# Variants of a minibinder against an ANR family transcriptional regulator

The target was an ANR family transcriptional regulator from Enterobacterales.

Target sequence: MKLTYLNLANQAVTAEKDEDYTKASVLWGKAKDLAKHGMNQMWAEYRMEHNALRNSFNKRADKWRIKKEKNREAYLLKKQADLLAANINKSKDAA

Starting binder sequence: SIILTKEQAKKGLEIVSKLPVPIVQFFAKGILKIIDSEDYSEEELTEIVATLGDHGEEEYKKMLQ

Predicted structure:
């Protein structure tokens, strides 16, 4: 396998599409070291940093959003369970 | 996957350079200045035009939110 800027940049783009931003950042860093053109070296460095920041912010935002959704779901399930238990007790009392 | 000719890549970079996204404008205009003096392959140009374009549209959509 030939290690070139293009090969590593393409692998980095694939990792971005898979939302593996840690892997994408590492691959862009390696691509930067192999870039023959100053503009590509600067672009790869920018992509490396962007993916590192994207991973940090997006993962924390998603984790917090998922936690809030799970908490809301747990609350709703508890209310449903309490209502069911109350109805079961009423049926027992009527009997 | 489609490989752009050098002339198609230049047209793509010109379009991308008009997006109101300063970082993308910087790279698109920078490459346009040196594209004839540097030994870029058409595959390398295709990759960077595609990724600059995708990034530019992504950032522009964030500005509209």

All structures and binding outcomes described here were predicted by computation, and none was measured.

## Design 1: Y40H

Y40H changed a binder loop tyrosine that lay against target H37 and N40 and hydrogen-bonded to the latter. The binder bearing it was predicted to underperform the starting sequence, which remained the working design. No reliable pose emerged. Histidine keeps a ring and can form hydrogen bonds, but it may have been too short to do the tyrosine's job.

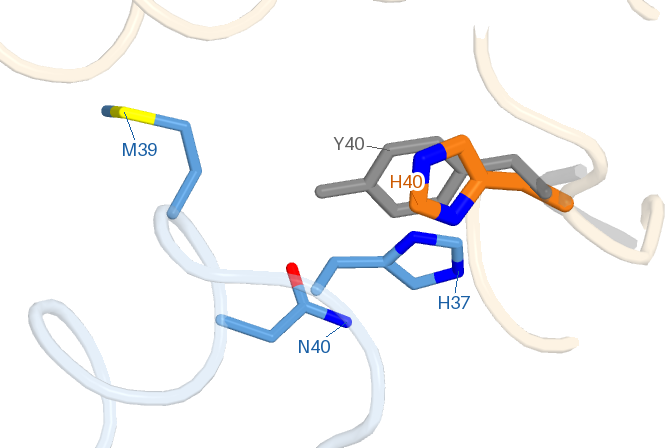
Y40H laid onto the earlier pose, with the old side chain in gray, the new one in orange and target H37, M39 and N40 in blue. Throughout, dashed lines are the polar contacts of just the one model drawn; only those that persist from model to model count as bonds in the text.

## Design 2: G30W

G30W put a tryptophan in the binder's second helix, where glycine had only grazed target M39. Here the edit lowered predicted binding and was dropped. The model could not place this binder with confidence. Having no side chain at this position may have let the helix approach the target, in which case an indole would have been in the way.

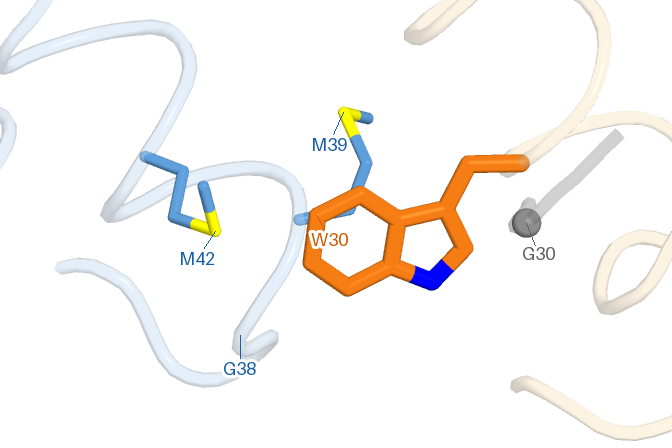
G30W beside target G38, M39 and M42.

## Design 3: Y40L

Y40L replaced the loop tyrosine that rested on target H37 and N40 with leucine. The computed change in binding was a large decrease, so the tyrosine stayed. There was no dependable complex to inspect, but leucine offers neither a flat ring nor a polar tip, which suggested that hydrophobicity alone was not enough here.

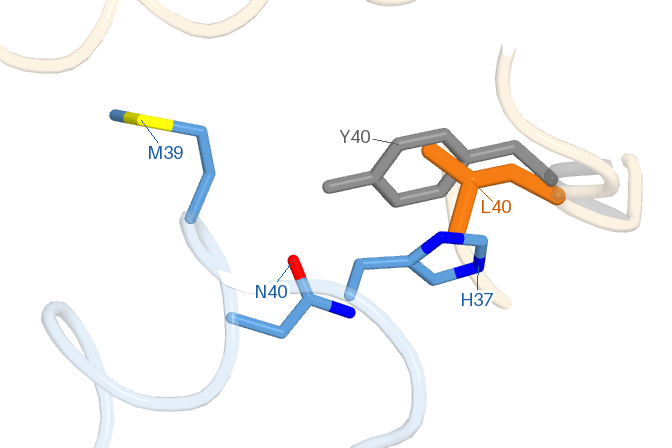
Y40L superimposed on the earlier pose, near target H37, M39 and N40.

## Design 4: L52V

L52V shortened a leucine in the binder's third helix that leaned on target W43. The predicted consequence was that binding worsened greatly, and the edit was set aside. The pose was uncertain. Valine reaches less far and is less comfortable in a helix, and either property could have weakened the packing around the target's indole.

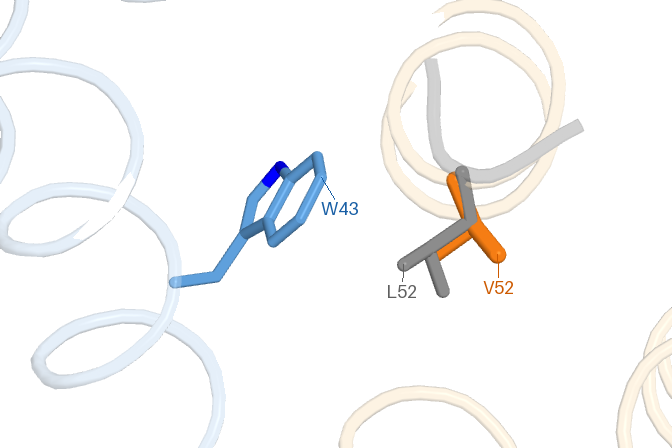
L52V laid onto the earlier pose, next to target W43.

## Design 5: F27M

F27M removed a ring from the binder's second helix that had nestled among target M39, M42, W43 and Y46. The resulting complex was expected to be far looser than with the working design, which kept its phenylalanine. No trustworthy contacts could be read. A flexible methionine probably could not cover this hydrophobic patch as a broad, rigid ring did.

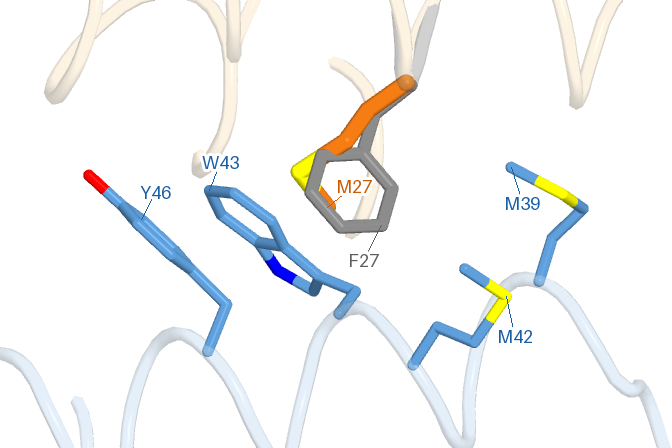
F27M overlaid on the earlier pose, among target M39, M42, W43 and Y46.

## Design 6: Y40S

Y40S exchanged the tyrosine against target H37 and N40 for serine, retaining a hydroxyl on a much smaller side chain. This binder fell far short of the working design in the prediction and was not kept. It had no well-defined pose. Together with histidine and leucine, serine suggested that the site needed tyrosine's combination of length, ring and polar tip.

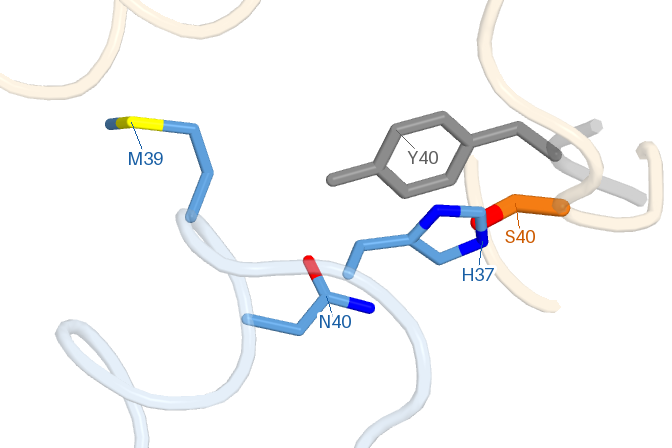
Y40S placed on the earlier pose, with target H37, M39 and N40.

## Design 7: F27I

F27I substituted isoleucine for the phenylalanine that contacted target M39, M42, W43 and Y46. Here modelled binding dropped sharply, and the working design stood. Although the geometry was unresolved, the result echoed methionine and implied that the ring's size and shape mattered beyond its nonpolar character.

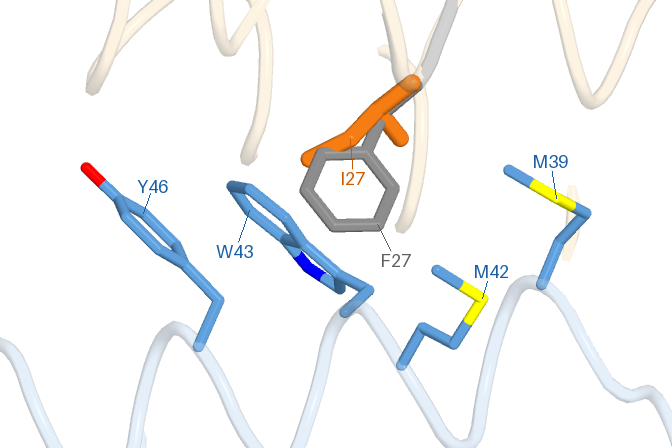
F27I laid onto the earlier pose, facing target M39, M42, W43 and Y46.

## Design 8: D39F

D39F altered a binder loop aspartate that made a backbone hydrogen bond to target H37. Predicted binding showed a large decrease, and the edit was discarded. No convincing pose was found, and a backbone contact does not by itself explain a side-chain preference. A bulky hydrophobic group may have disturbed the loop that also presented binder E38 and Y40.

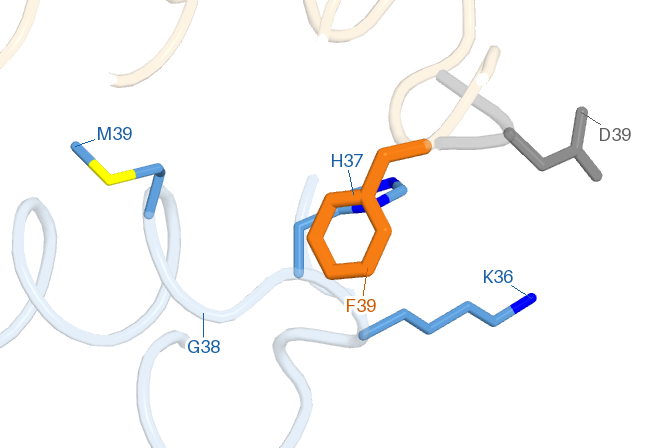
D39F superimposed on the earlier pose, alongside target K36, H37, G38 and M39.

## Design 9: H55N

H55N replaced a histidine in the binder's third helix that packed against target W43, Y46 and H50 and hydrogen-bonded to target Y46 and R47. In consequence, computed binding worsened, so histidine was retained. The new contacts could not be assigned reliably. Asparagine can mimic some of histidine's hydrogen bonding, but it presumably lacked the surface to sit among these aromatic neighbours.

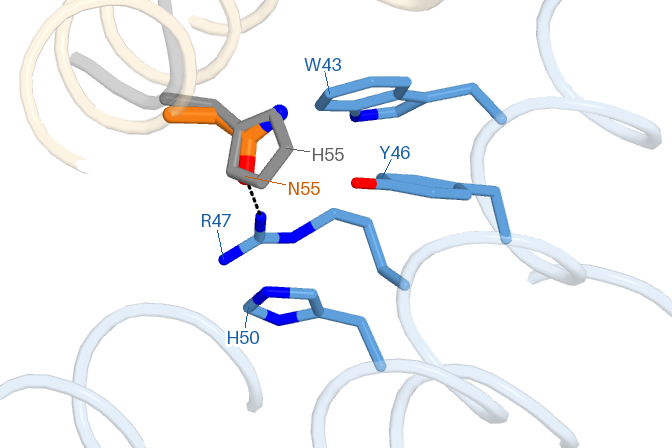
H55N with target W43, Y46, R47 and H50.

## Design 10: I48V

I48V trimmed an isoleucine in the binder's third helix that touched target W43. The complex was predicted to be about as tight as with the working design, which was left unchanged. Valine only brushed target N40, while binder E44 gained a hydrogen bond to target H37. Either the isoleucine's packing contributed little, or the new bond made up for its loss.

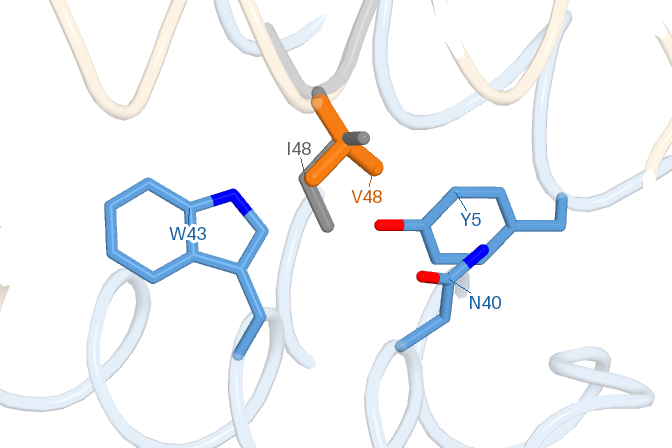
I48V near target Y5, N40 and W43.

## Design 11: I48E

I48E introduced a carboxylate where that same isoleucine met target W43. The binder bearing it was predicted to underperform the working design by a wide margin and went no further. Its placement on the target was uncertain. Since a smaller nonpolar residue had been tolerated, a likely cost was partly burying a charge beside the indole.

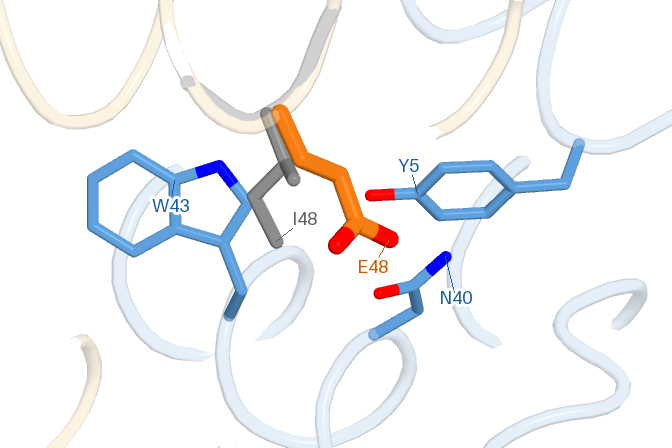
I48E overlaid on the earlier pose, with target Y5, N40 and W43.

## Design 12: Y60F

Y60F removed the hydroxyl from a tyrosine in the binder's third helix that had no persistent contact with the target. Here the edit raised predicted binding and became part of the working design. Phenylalanine made no lasting contact either, although binder E44 picked up a hydrogen bond to target H37.

That bond had also appeared with I48V without a net gain, so the contacts did not really explain the result. An indirect effect through the binder's own packing was one possibility.

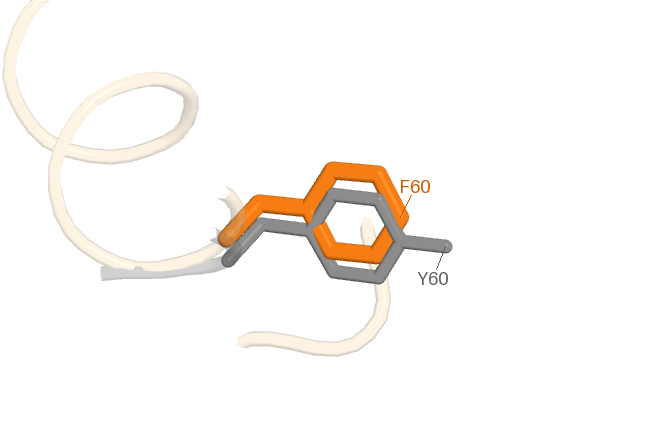
Y60F, with no target residue close enough to be drawn.

## Design 13: E47F

E47F, made on top of Y60F, replaced a glutamate in the binder's third helix that lay against target L6. The computed change in binding was a large increase, and the edit was carried forward. The new ring spread across target L6, A9, N10, V13 and W28.

Elsewhere, binder Y40 lost its hydrogen bond to target N40, binder E44 lost its bond to target H37, and binder E43 came away from target L6. Covering a mostly hydrophobic patch, poorly suited to a carboxylate, apparently outweighed those losses.

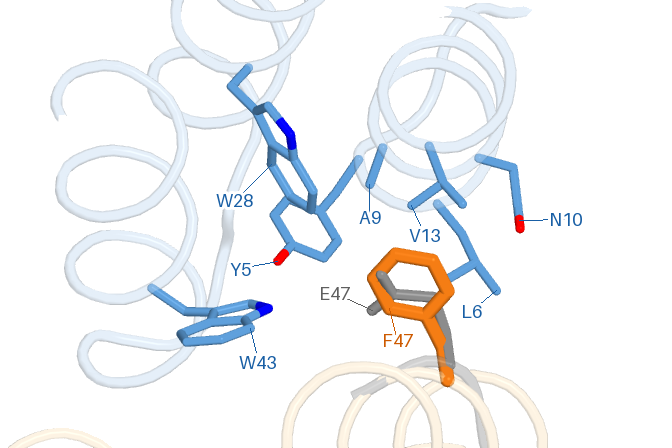
E47F with target Y5, L6, A9, N10, V13, W28 and W43.

## Design 14: I48W

I48W enlarged the isoleucine beside target W43 to a tryptophan. The predicted consequence was that binding roughly held, and the working design kept isoleucine. The new indole contacted target M39, N40 and W43 and hydrogen-bonded to N40. Binder E38 also settled against target H37, binder Y40 recovered its bond to target N40, and binder E43 returned to target L6.

The richer contacts brought no clear benefit, perhaps because accommodating so large a ring carried a cost of its own.

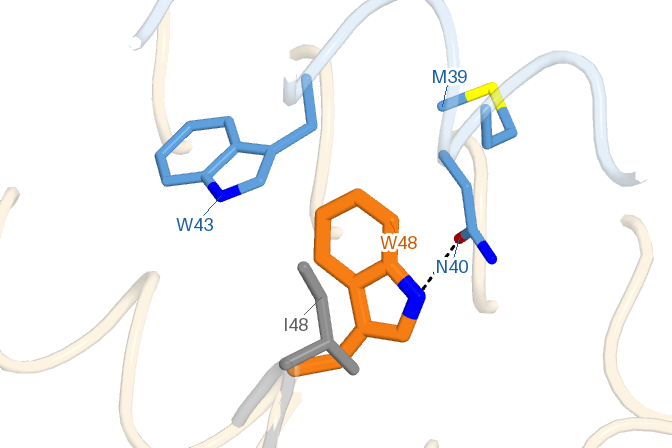
I48W with the old binder laid onto the new pose, beside target M39, N40 and W43.

## Design 15: D39N

D39N neutralized the binder's loop aspartate, which by now only skimmed target H37. The modelled complex was about as tight as with the working design, so the edit was not adopted. Asparagine made the same glancing contact, and binder E44 regained its hydrogen bond to target H37. The charge seemed dispensable. Set against D39F, albeit in an earlier background, this suggested a preference for a small polar residue.

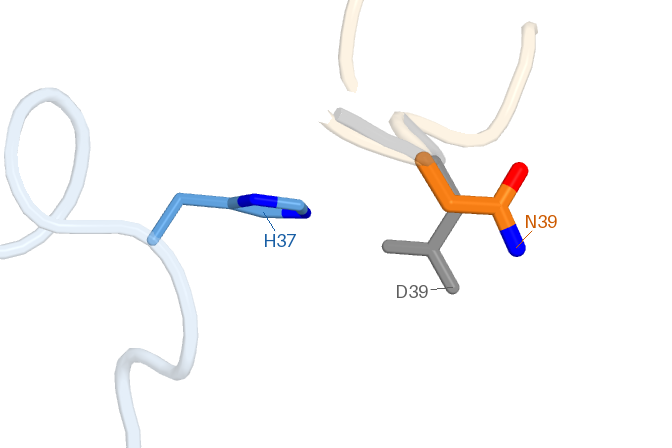
D39N next to target H37.

## Design 16: F27Y

F27Y added a hydroxyl to the binder ring seated among target M39, M42, W43 and Y46. This binder was predicted to do worse than the working design and was not retained. Tyrosine still touched target M39, M42 and W43 and hydrogen-bonded to the backbone of M42, but it no longer packed against target Y46.

Binder Y40 also lost its packing with target N40, as did binder I48 and T51 with target W43. Making room for the hydroxyl probably shifted the interface, at a price the new bond could not repay.

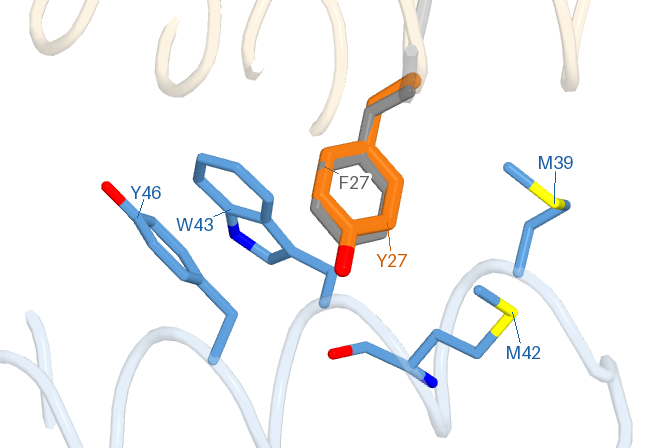
F27Y among target M39, M42, W43 and Y46.

## The best design and what the predictions favored

Design 13, carrying E47F+Y60F, ranked highest and was predicted to bind far better than the starting binder.

Final sequence: SIILTKEQAKKGLEIVSKLPVPIVQFFAKGILKIIDSEDYSEEELTFIVATLGDHGEEEFKKMLQ

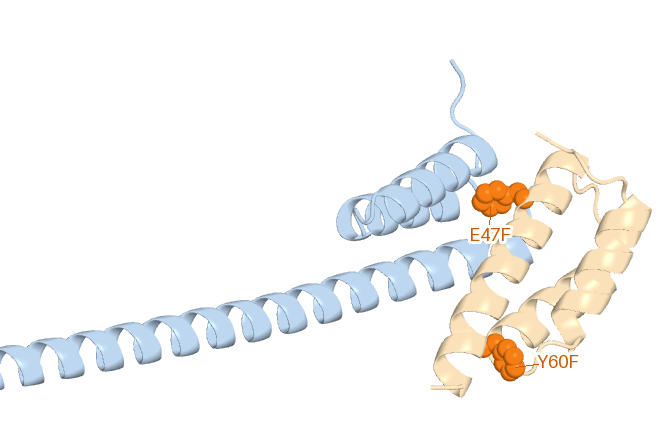
The whole final complex, with the target in pale blue, the binder in pale orange and the side chains of E47F+Y60F as orange spheres.

The predictions favored aromatic rings on the target's hydrophobic surfaces. Binder F27 covered target M39, M42, W43 and Y46, with binder I23, F26, I31 and I34 alongside, and phenylalanine outranked methionine, isoleucine and tyrosine there. Binder F47 suited the patch around target L6, A9, V13 and W28 far better than glutamate did. Away from the interface, phenylalanine was preferred to tyrosine at binder position 60, for reasons that remained unclear.

Around target W43, to which binder T51 hydrogen-bonded, the models preferred leucine to valine at binder position 52 and histidine to asparagine at 55. Binder position 48 accepted hydrophobic side chains from valine to tryptophan. The binder's loop did best with tyrosine at 40, against target H37 and N40, and a small polar residue at 39. Binder E38, E44 and E58 made polar contacts with target H37, N40 and R54, respectively, but their importance was not tested.

On the binder, the predictions argued against shrinking or removing the rings at 27, 40 and 55, adding a hydroxyl at 27, placing a bulky aromatic at 30 or 39, and putting a negative charge at 48. Overall, they appeared to reward well-fitted hydrophobic packing more than additional hydrogen bonds.